Mutating a minibinder against YqeC

The target is the selenium-dependent hydroxylase accessory protein YqeC, from Eubacteriales.

Target sequence: MIWIYKEDRLWEMPSMTDALELKHGCPVISAAGAGGKTTTLHRLAEEFVRQGQRVIVTTTTHIIEEDEPCFLRAVPEGSAPAALPQMQAAAQAFSDLVRDRLDRFGQVWTGMPVSGGKLGSLPALFLDQLWDLEIPVLIEADGARRMPLKVPAAHEPVIHPRTTHVLSVYGLDAVGKMLKGVCFREELAERLLNKNRTERVTAEDIALLASSAEAGRKGCPEQAAYTVVLNKADTDKRREDALAICRELQDRGCGRVIITSVITSGAGRMQDREL

Starting binder sequence: MRALREAFGEELADVAVEEYRYQKREGAEYPQIYAAYQVLERFGPDAYDRFALFLRENPDVLDLFAEDDR

Co-folded model of the target and the binder:
């Protein structure tokens, strides 16, 4: 289920791509903020593929490497850098492998190997091959340790300059819980929210984080569309909390919000749970 | 570090070592590749080719710099 906030109400939307108004072109979508970014990117990628489009998913930080054939490691040749013509040939070979995944599966998830079963950022020589394909690119731009709230560190997020859309993701499951249990970098959040970490999270707190240039808006290019994503709207209470957050966001000049919920009961296909 | 600074100057050496240390802390399996690409982006292809050759001839040099920065 997908909703948008408009005219003081939640309006159901058929898809996330409709809610984002992604009709044409080659959007570059960077997801930042809290936990649920990878699930959000999974949904977007599936929507693009279902619509007959091809899509690339990558990261400027880390993503978990899943055991799926659409995942592709960009492995350099050898332990030391080769001469530039050989590295350029490796980037071309990488591009060919990307095209193969796109032809077979409609999507590719890619990065360089990182310890702990993860993929990391692509060096520019490899990444620049992907722009030439002129298809949508989705980028996970920071980590969240699976917490529903986050305040970025000084070096976070890493928003690629080609980004056309920034999604700042927050979990509705944080509302009513103590800050220290639900916020990555809770010490930074204490300052931004002017709260003790043992106090409970409110709708206003999430709106404050999501609208702040030191948090949700941090690193968002002026030319990029900024959207807040409120995930885990699985209950009537959470949807009421989402509406309260949207009202606070609108008062703060952040009127573009998407609310998401997993498909529950009987499905066996829960996009947020495949990871 | 001295050999890298002598061959390439302080600015290039600092950029390469800083990137190498960052990527190694982040768990990259190939932190030297990221360092070489930073050299390419900041200093161009001639600097890259000289730096890449230097790393192939001196495979331990970036690891020594990482240890010094602990």
């Amino acid at each position: 289920m997908i909703w948008i906030y408009k005219e003081d109400r939640l309006w159901e939307m058929p898809s996330m791509t409709d809610a984002l108004e992604l009709k044409h072109g080659c959007p570059v979508i960077s997801a930042a903020g809290a936990g649920g970014k990878t699930t959000t990117l999974h949904r977007l990628a599936e929507e693009f593929v279902r619509q007959g489009q091809r899509v690339i998913v990558t990261t400027t930080t880390h993503i978990i490497e899943e055991d799926e054939p659409c995942f592709l490691r960009a492995v350099p040749e050898g332990s030391a850098p080769a001469a530039l013509p050989q590295m350029q040939a490796a980037a071309q070979a990488f591009s060919d492998l990307v095209r193969d995944r796109l032809d077979r599966f409609g999507q590719v998830w890619t990065g360089m190997p990182v310890s702990g079963g993860k993929l990391g950022s692509l060096p520019a020589l490899f990444l620049d091959q992907l722009w030439d394909l002129e298809i949508p690119v989705l980028i996970e731009a920071d980590g969240a340790r699976r917490m529903p709230l986050k305040v970025p560190a000084a070096h976070e997020p890493v928003i690629h300059p080609r980004t056309t859309h920034v999604l700042s993701v927050y979990g509705l499951d944080a509302v009513g819980k103590m800050l220290k249990g639900v916020c990555f970098r809770e010490e930074l959040a204490e300052r931004l929210l002017n709260k003790n970490r043992t106090e409970r999270v409110t709708a206003e707190d999430i709106a404050l984080l999501a609208s702040s240039a030191e948090a949700g808006r941090k690193g968002c290019p002026e030319q990029a569309a900024y959207t807040v994503v409120l995930n885990k709207a699985d209950t009537d209470k959470r949807r009421e909390d989402a509406l309260a957050i949207c009202r606070e966001l609108q008062d703060r000049g952040c009127g573009r919000v998407i609310i998401t919920s997993v498909i529950t009961s009987g499905a066996g296909r829960m996009q947020d749970r495949e990871l | 570090m001295r050999a890298l600074r002598e061959a390439f100057g302080e600015e290039l050496a600092d950029v390469a070592v800083e990137e190498y240390r960052y990527q190694k802390r982040e768990g990259a399996e190939y932190p030297q590749i990221y360092a070489a690409y930073q050299v390419l982006e900041r200093f161009g292809p001639d600097a890259y080719d000289r730096f890449a050759l230097f790393l192939r001839e001196n495979p331990d040099v970036l690891d020594l710099f990482a240890e010094d920065d602990r």

All structures and binding outcomes here are predicted by computation, and none is measured.

1. Upon mutating the binder's alanine 36 to glycine, aspartate 49 to glutamate and alanine 52 to glycine, the complex is predicted to form far less readily. Originally, both alanines rest on target Pro81 and Asp49 hydrogen-bonds to the backbone of target Leu84; the variant cannot be placed reliably. Glycine may remove packing and loosen the helices, though no single mutation can be blamed. The starting design stays.

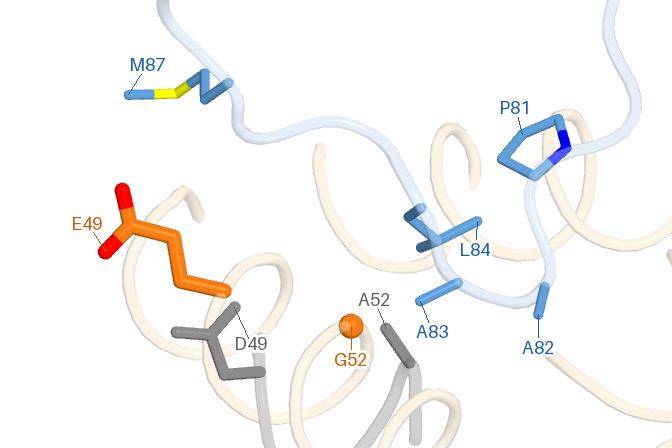
Alanine 52 to glycine and aspartate 49 to glutamate near target Pro81 and Leu84, with old side chains gray, new ones orange and target residues blue. Only one of the repeated predictions is pictured each time, with dashes for its possible hydrogen bonds; the text follows the consensus of the predictions, so the two can differ.

2. For predicted binding, changing glutamate 29 to isoleucine, isoleucine 33 to histidine and glutamate 41 to aspartate is beneficial. Ile29 loses a backbone hydrogen bond to target Pro113 but lies against both Pro113 and Val114, plausible partners for a nonpolar side chain. His33 trades contact with target Met87 for a hydrogen bond to the Gly78 backbone, while residue 41 still only grazes target Ala124. All three mutations carry forward.

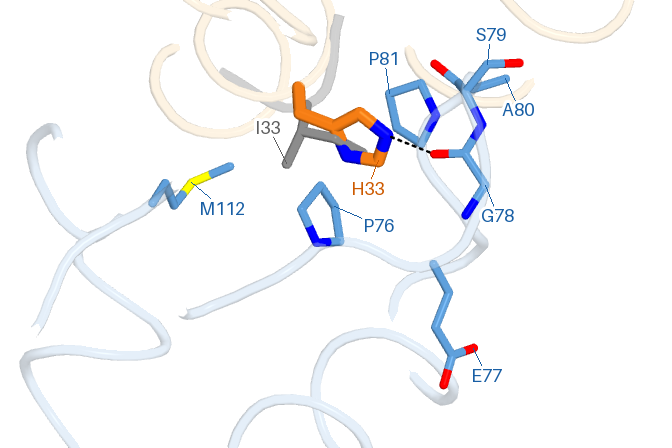
Isoleucine 33 to histidine beside target Pro76, Gly78 and Pro81.

3. After proline 45 to leucine, leucine 55 to isoleucine and arginine 56 to threonine, modelled binding is greatly reduced. Pro45 only brushes the target, but Leu55 leans on target Pro81 and Arg56 hydrogen-bonds to its backbone. Threonine may be too short to do likewise, although no dependable complex emerges to confirm this. The set is dropped.

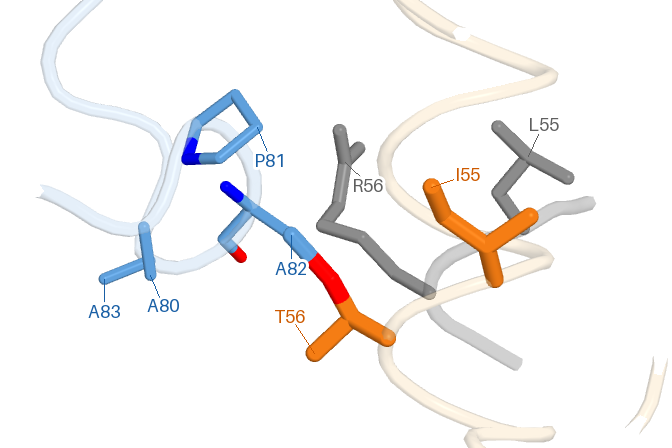
Arginine 56 to threonine and leucine 55 to isoleucine near target Pro81 and Ala82.

4. With leucine 40 to valine and tyrosine 48 to phenylalanine, the binder's predicted hold loosens sharply. Both original residues touch target Leu84, and Tyr48 also meets target Met87 and hydrogen-bonds to the Ala82 backbone. Valine's shorter reach or phenylalanine's missing hydroxyl could explain why the variant finds no settled position. Neither is kept.

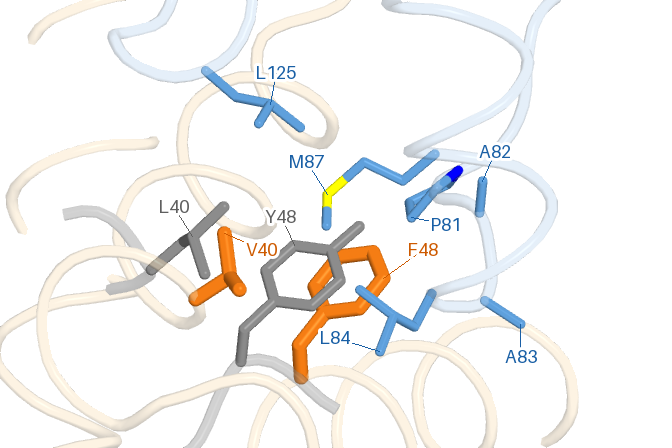
Tyrosine 48 to phenylalanine and leucine 40 to valine around target Ala82, Leu84 and Met87.

5. Leucine 40 to proline is evaluated next, and the result is expected to bind far more loosely than the best design so far. Leucine's contact with target Leu84 gives way to an uncertain pose. Proline lacks a backbone amide hydrogen and probably distorts the binder's third helix. Leu40 stays.

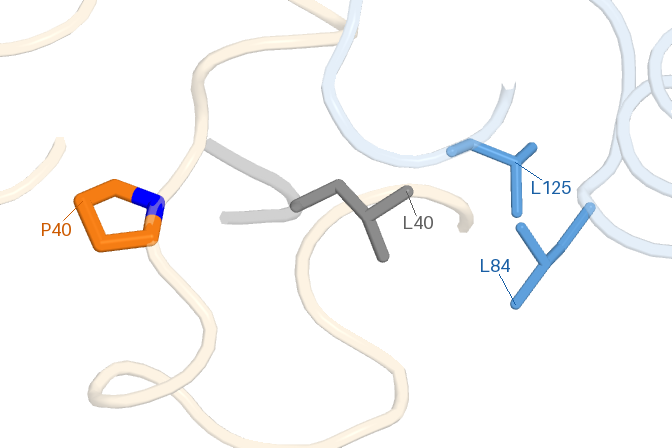
Leucine 40 to proline, overlaid on the earlier pose, near target Leu84 and Leu125.

6. Computed affinity after tyrosine 48 to methionine is much reduced, with no trustworthy bound arrangement. This lone mutation shows that the tyrosine, in the binder's fourth helix, matters in itself. Methionine is nonpolar, but presumably cannot replace a ring against target Leu84 and Met87 combined with a hydroxyl that reaches Ala82. Tyr48 stays.

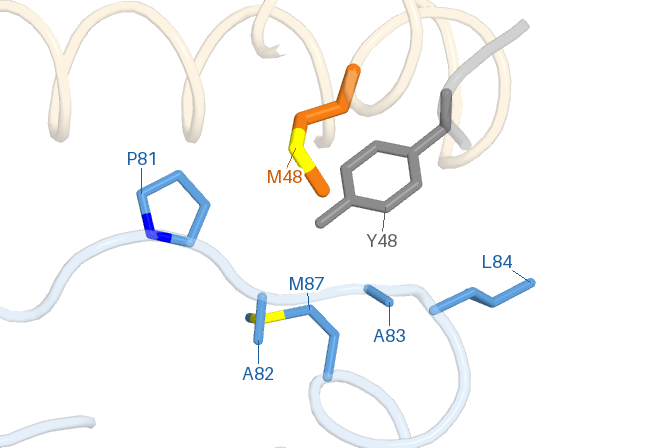
Tyrosine 48 to methionine beside target Ala82, Leu84 and Met87.

7. Upon changing leucine 40 to tryptophan, the modelled complex forms far less readily. Where leucine fits against target Leu84, the bulky indole may crowd the interface, and no convincing pose results. Together with the valine and proline variants, this suggests a need for moderate size and a regular helix. The mutation is discarded.

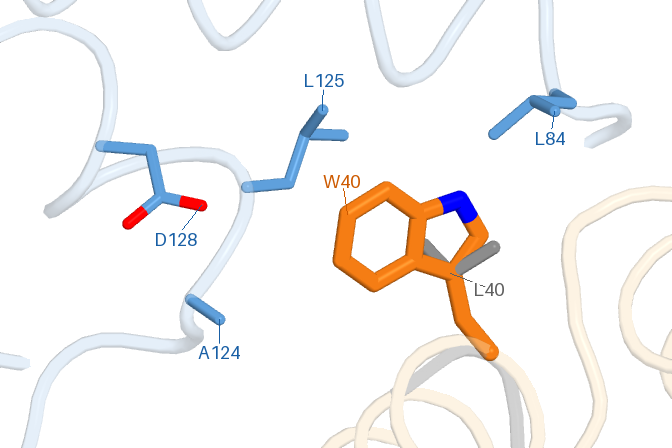
Leucine 40 to tryptophan, overlaid on the earlier pose, near target Leu84, Leu125 and Asp128.

8. As far as predicted binding goes, histidine 33 to asparagine is detrimental. Asn33 keeps the hydrogen bond to target Gly78 and the contact with Pro81 but leaves Pro76, suggesting that the smaller side chain offers too little packing. Elsewhere, the binder loses contacts with target Leu84, Val114 and Ser115, which new ones from its Tyr22 and Gln23 apparently do not offset. His33 remains.

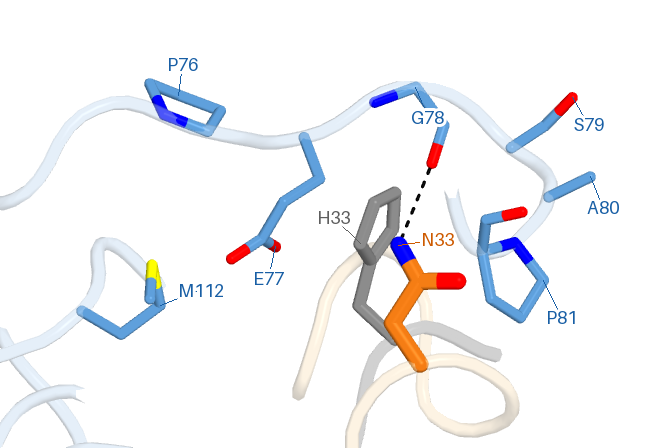
Histidine 33 to asparagine beside target Pro76, Gly78 and Pro81.

9. After tyrosine 37 to phenylalanine and tyrosine 48 to glutamate, expected binding falls steeply. Beforehand, Tyr37 touches target Met87, Met112 and Pro123; afterwards, the binder's placement is unresolved. A charge at position 48, beside the target's nonpolar Leu84 and Met87, could account for the loss alone, so Phe37 cannot be judged separately. The pair is dropped.

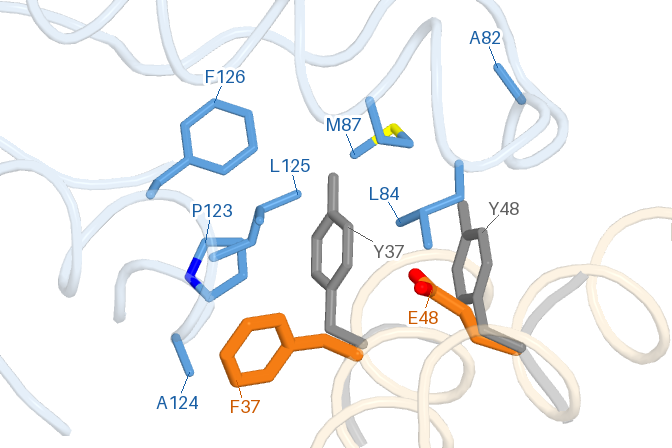
Tyrosine 48 to glutamate and tyrosine 37 to phenylalanine, overlaid on the earlier pose, near target Leu84, Met87 and Pro123.

10. With alanine 28 to leucine, histidine 33 to aspartate and tyrosine 48 to leucine, the modelled hold loosens greatly, leaving no reliable pose. Ala28 scarcely reaches target Val114, whereas His33 and Tyr48 each combine packing with hydrogen bonding to the target backbone. Losing those rings seems the likelier cause. Nothing carries forward.

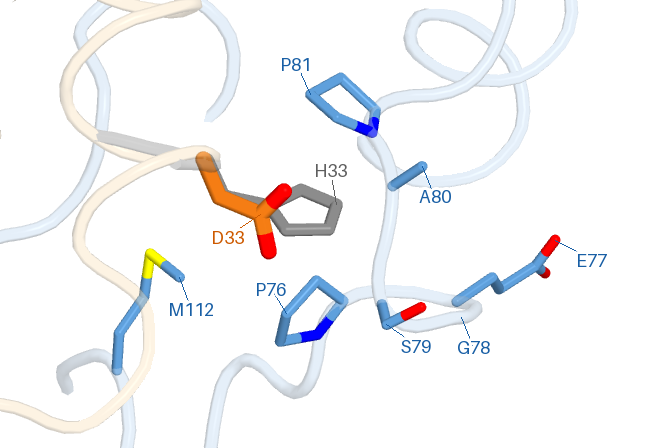
Histidine 33 to aspartate, overlaid on the earlier pose, near target Pro76, Gly78 and Pro81.

11. Glutamine 32 to aspartate gives a binder predicted to be tighter than the best design so far. Gln32 touches target Ser79 and hydrogen-bonds to its backbone; Asp32 rests on Pro81 instead. The shorter side chain may let its neighbours settle, since binder Ile29 regains its backbone bond to target Pro113 and reaches Ser115, while binder His33 adds a bond to the target's Ala80 backbone. Asp32 is kept.

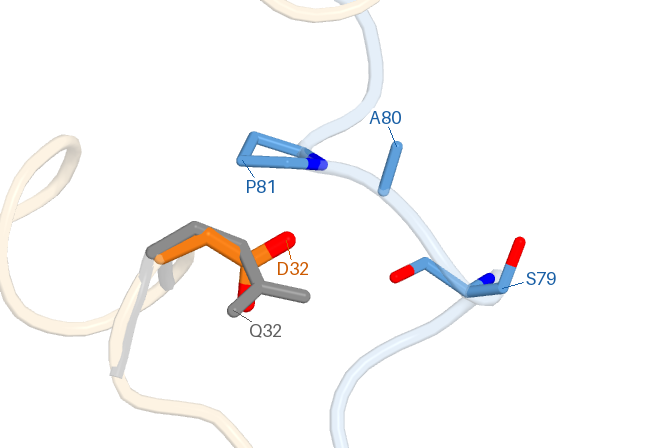
Glutamine 32 to aspartate beside target Ser79, Ala80 and Pro81.

12. Predicted affinity after isoleucine 29 to methionine, leucine 40 to lysine and arginine 56 to phenylalanine is far lower. The original residues engage target Pro113 to Ser115, Leu84 and Pro81 respectively, and the variant has no credible placement. Lysine brings charge to a nonpolar contact and phenylalanine's side chain cannot donate arginine's hydrogen bond, so either may contribute. All three are discarded.

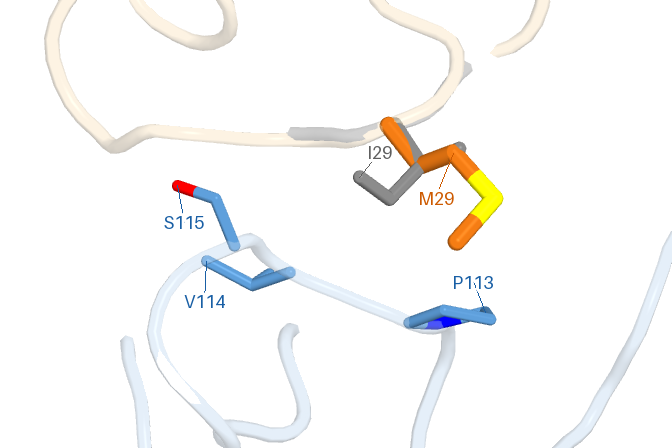
Isoleucine 29 to methionine, overlaid on the earlier pose, near target Pro113, Val114 and Ser115.

13. Upon mutating tyrosine 34 to aspartate and tyrosine 48 to leucine, the complex is expected to form much less readily, and its geometry is uncertain. Tyr34 lies against target Met112 and hydrogen-bonds to the Ser121 backbone, a span probably beyond aspartate. Losing Tyr48 could also suffice, as round 6 suggests. Both tyrosines stay.

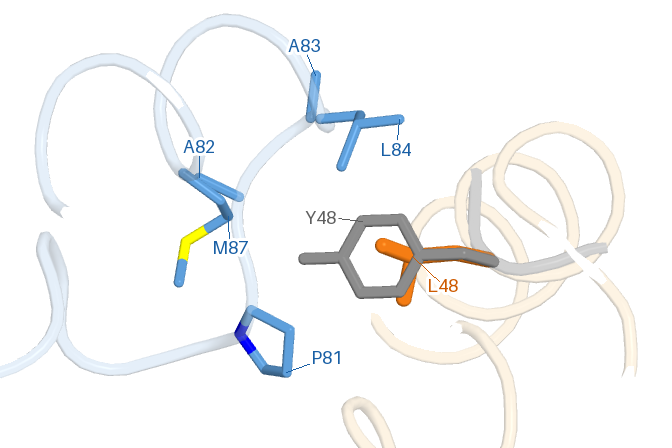
Tyrosine 48 to leucine, overlaid on the earlier pose, near target Ala82, Leu84 and Met87.

14. For modelled binding, combining tyrosine 22 to glutamine, histidine 33 to leucine and alanine 52 to leucine is beneficial. Residue 22 has no lasting target contact in either form. Leu33 gives up histidine's hydrogen bonds and its contact with target Pro76 but gains Val75, Ser79, Met87 and Met112, again suggesting that broad packing counts here. Binder Tyr30 takes over bonding to target Gly78, and Leu52 touches target Ala82 as well as Pro81. The set carries forward.

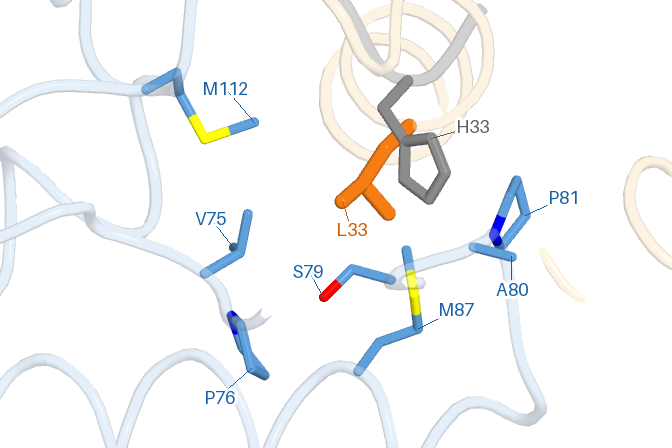
Histidine 33 to leucine among target Val75, Pro81, Met87 and Met112.

15. After tyrosine 37 to phenylalanine and leucine 52 to alanine, predicted binding improves. Phe37 loses a hydrogen bond to the backbone of target Met87 but adds Leu125 to its contacts with Met87, Pro123 and Phe126, a greasy patch that may suit a plain ring. Ala52 touches only target Pro81, and binder Asp49 regains its bond to target Leu84. Either mutation could drive the gain, and both are kept.

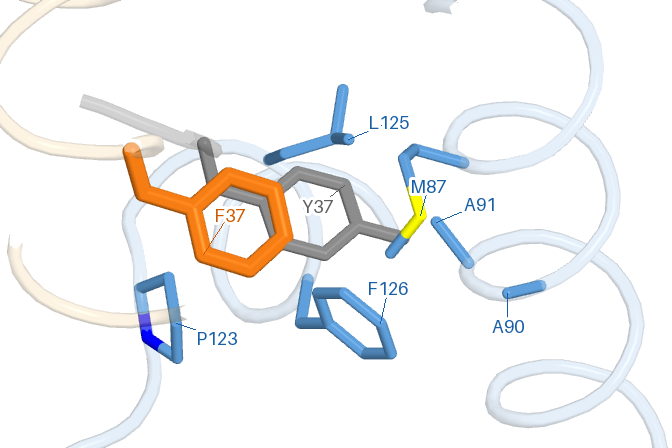
Tyrosine 37 to phenylalanine among target Met87, Pro123, Leu125 and Phe126.

The best design overall comes from round 15, with a confidently modelled interface and far better predicted binding than the start: MRALREAFGEELADVAVEEYRQQKREGAIYPDLYAAFQVLDRFGPDAYDRFALFLRENPDVLDLFAEDDR

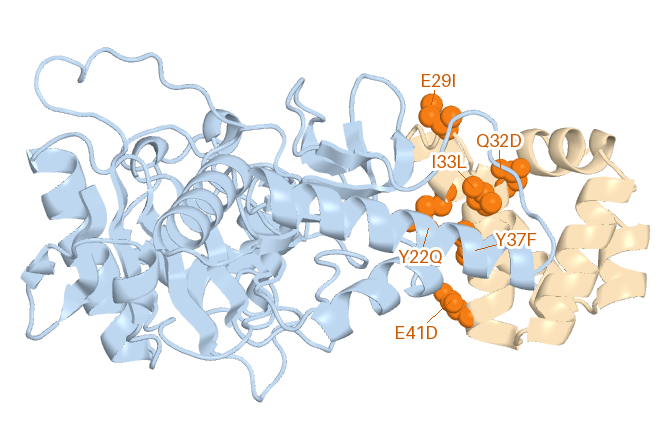
The final complex, with the target pale blue, the binder pale orange and side chains that differ from the start as orange spheres.

The predictions favor a binder that covers the target's nonpolar side chains while hydrogen-bonding to its backbone. The clearest requirements are binder Leu40 and Tyr48, both against target Leu84, with the tyrosine also bonding to Ala82. At binder position 32, aspartate is preferred to glutamine. Nonpolar Ile29, Leu33 and Phe37 are favored too, though each arrives alongside other mutations.

Around target Pro81, the favored binder keeps a small Ala36, alanine at 52 (where leucine is tolerated) and the long hydrogen-bond donor Arg56, while its Tyr30, Tyr34 and Asp49 supply further bonds to the target backbone. The predictions argue against replacing Tyr48, placing proline or tryptophan at 40, or putting asparagine at 33. Less directly, they disfavor charge at 33 or 40, glycine in the contacting helices, and the loss of Arg56.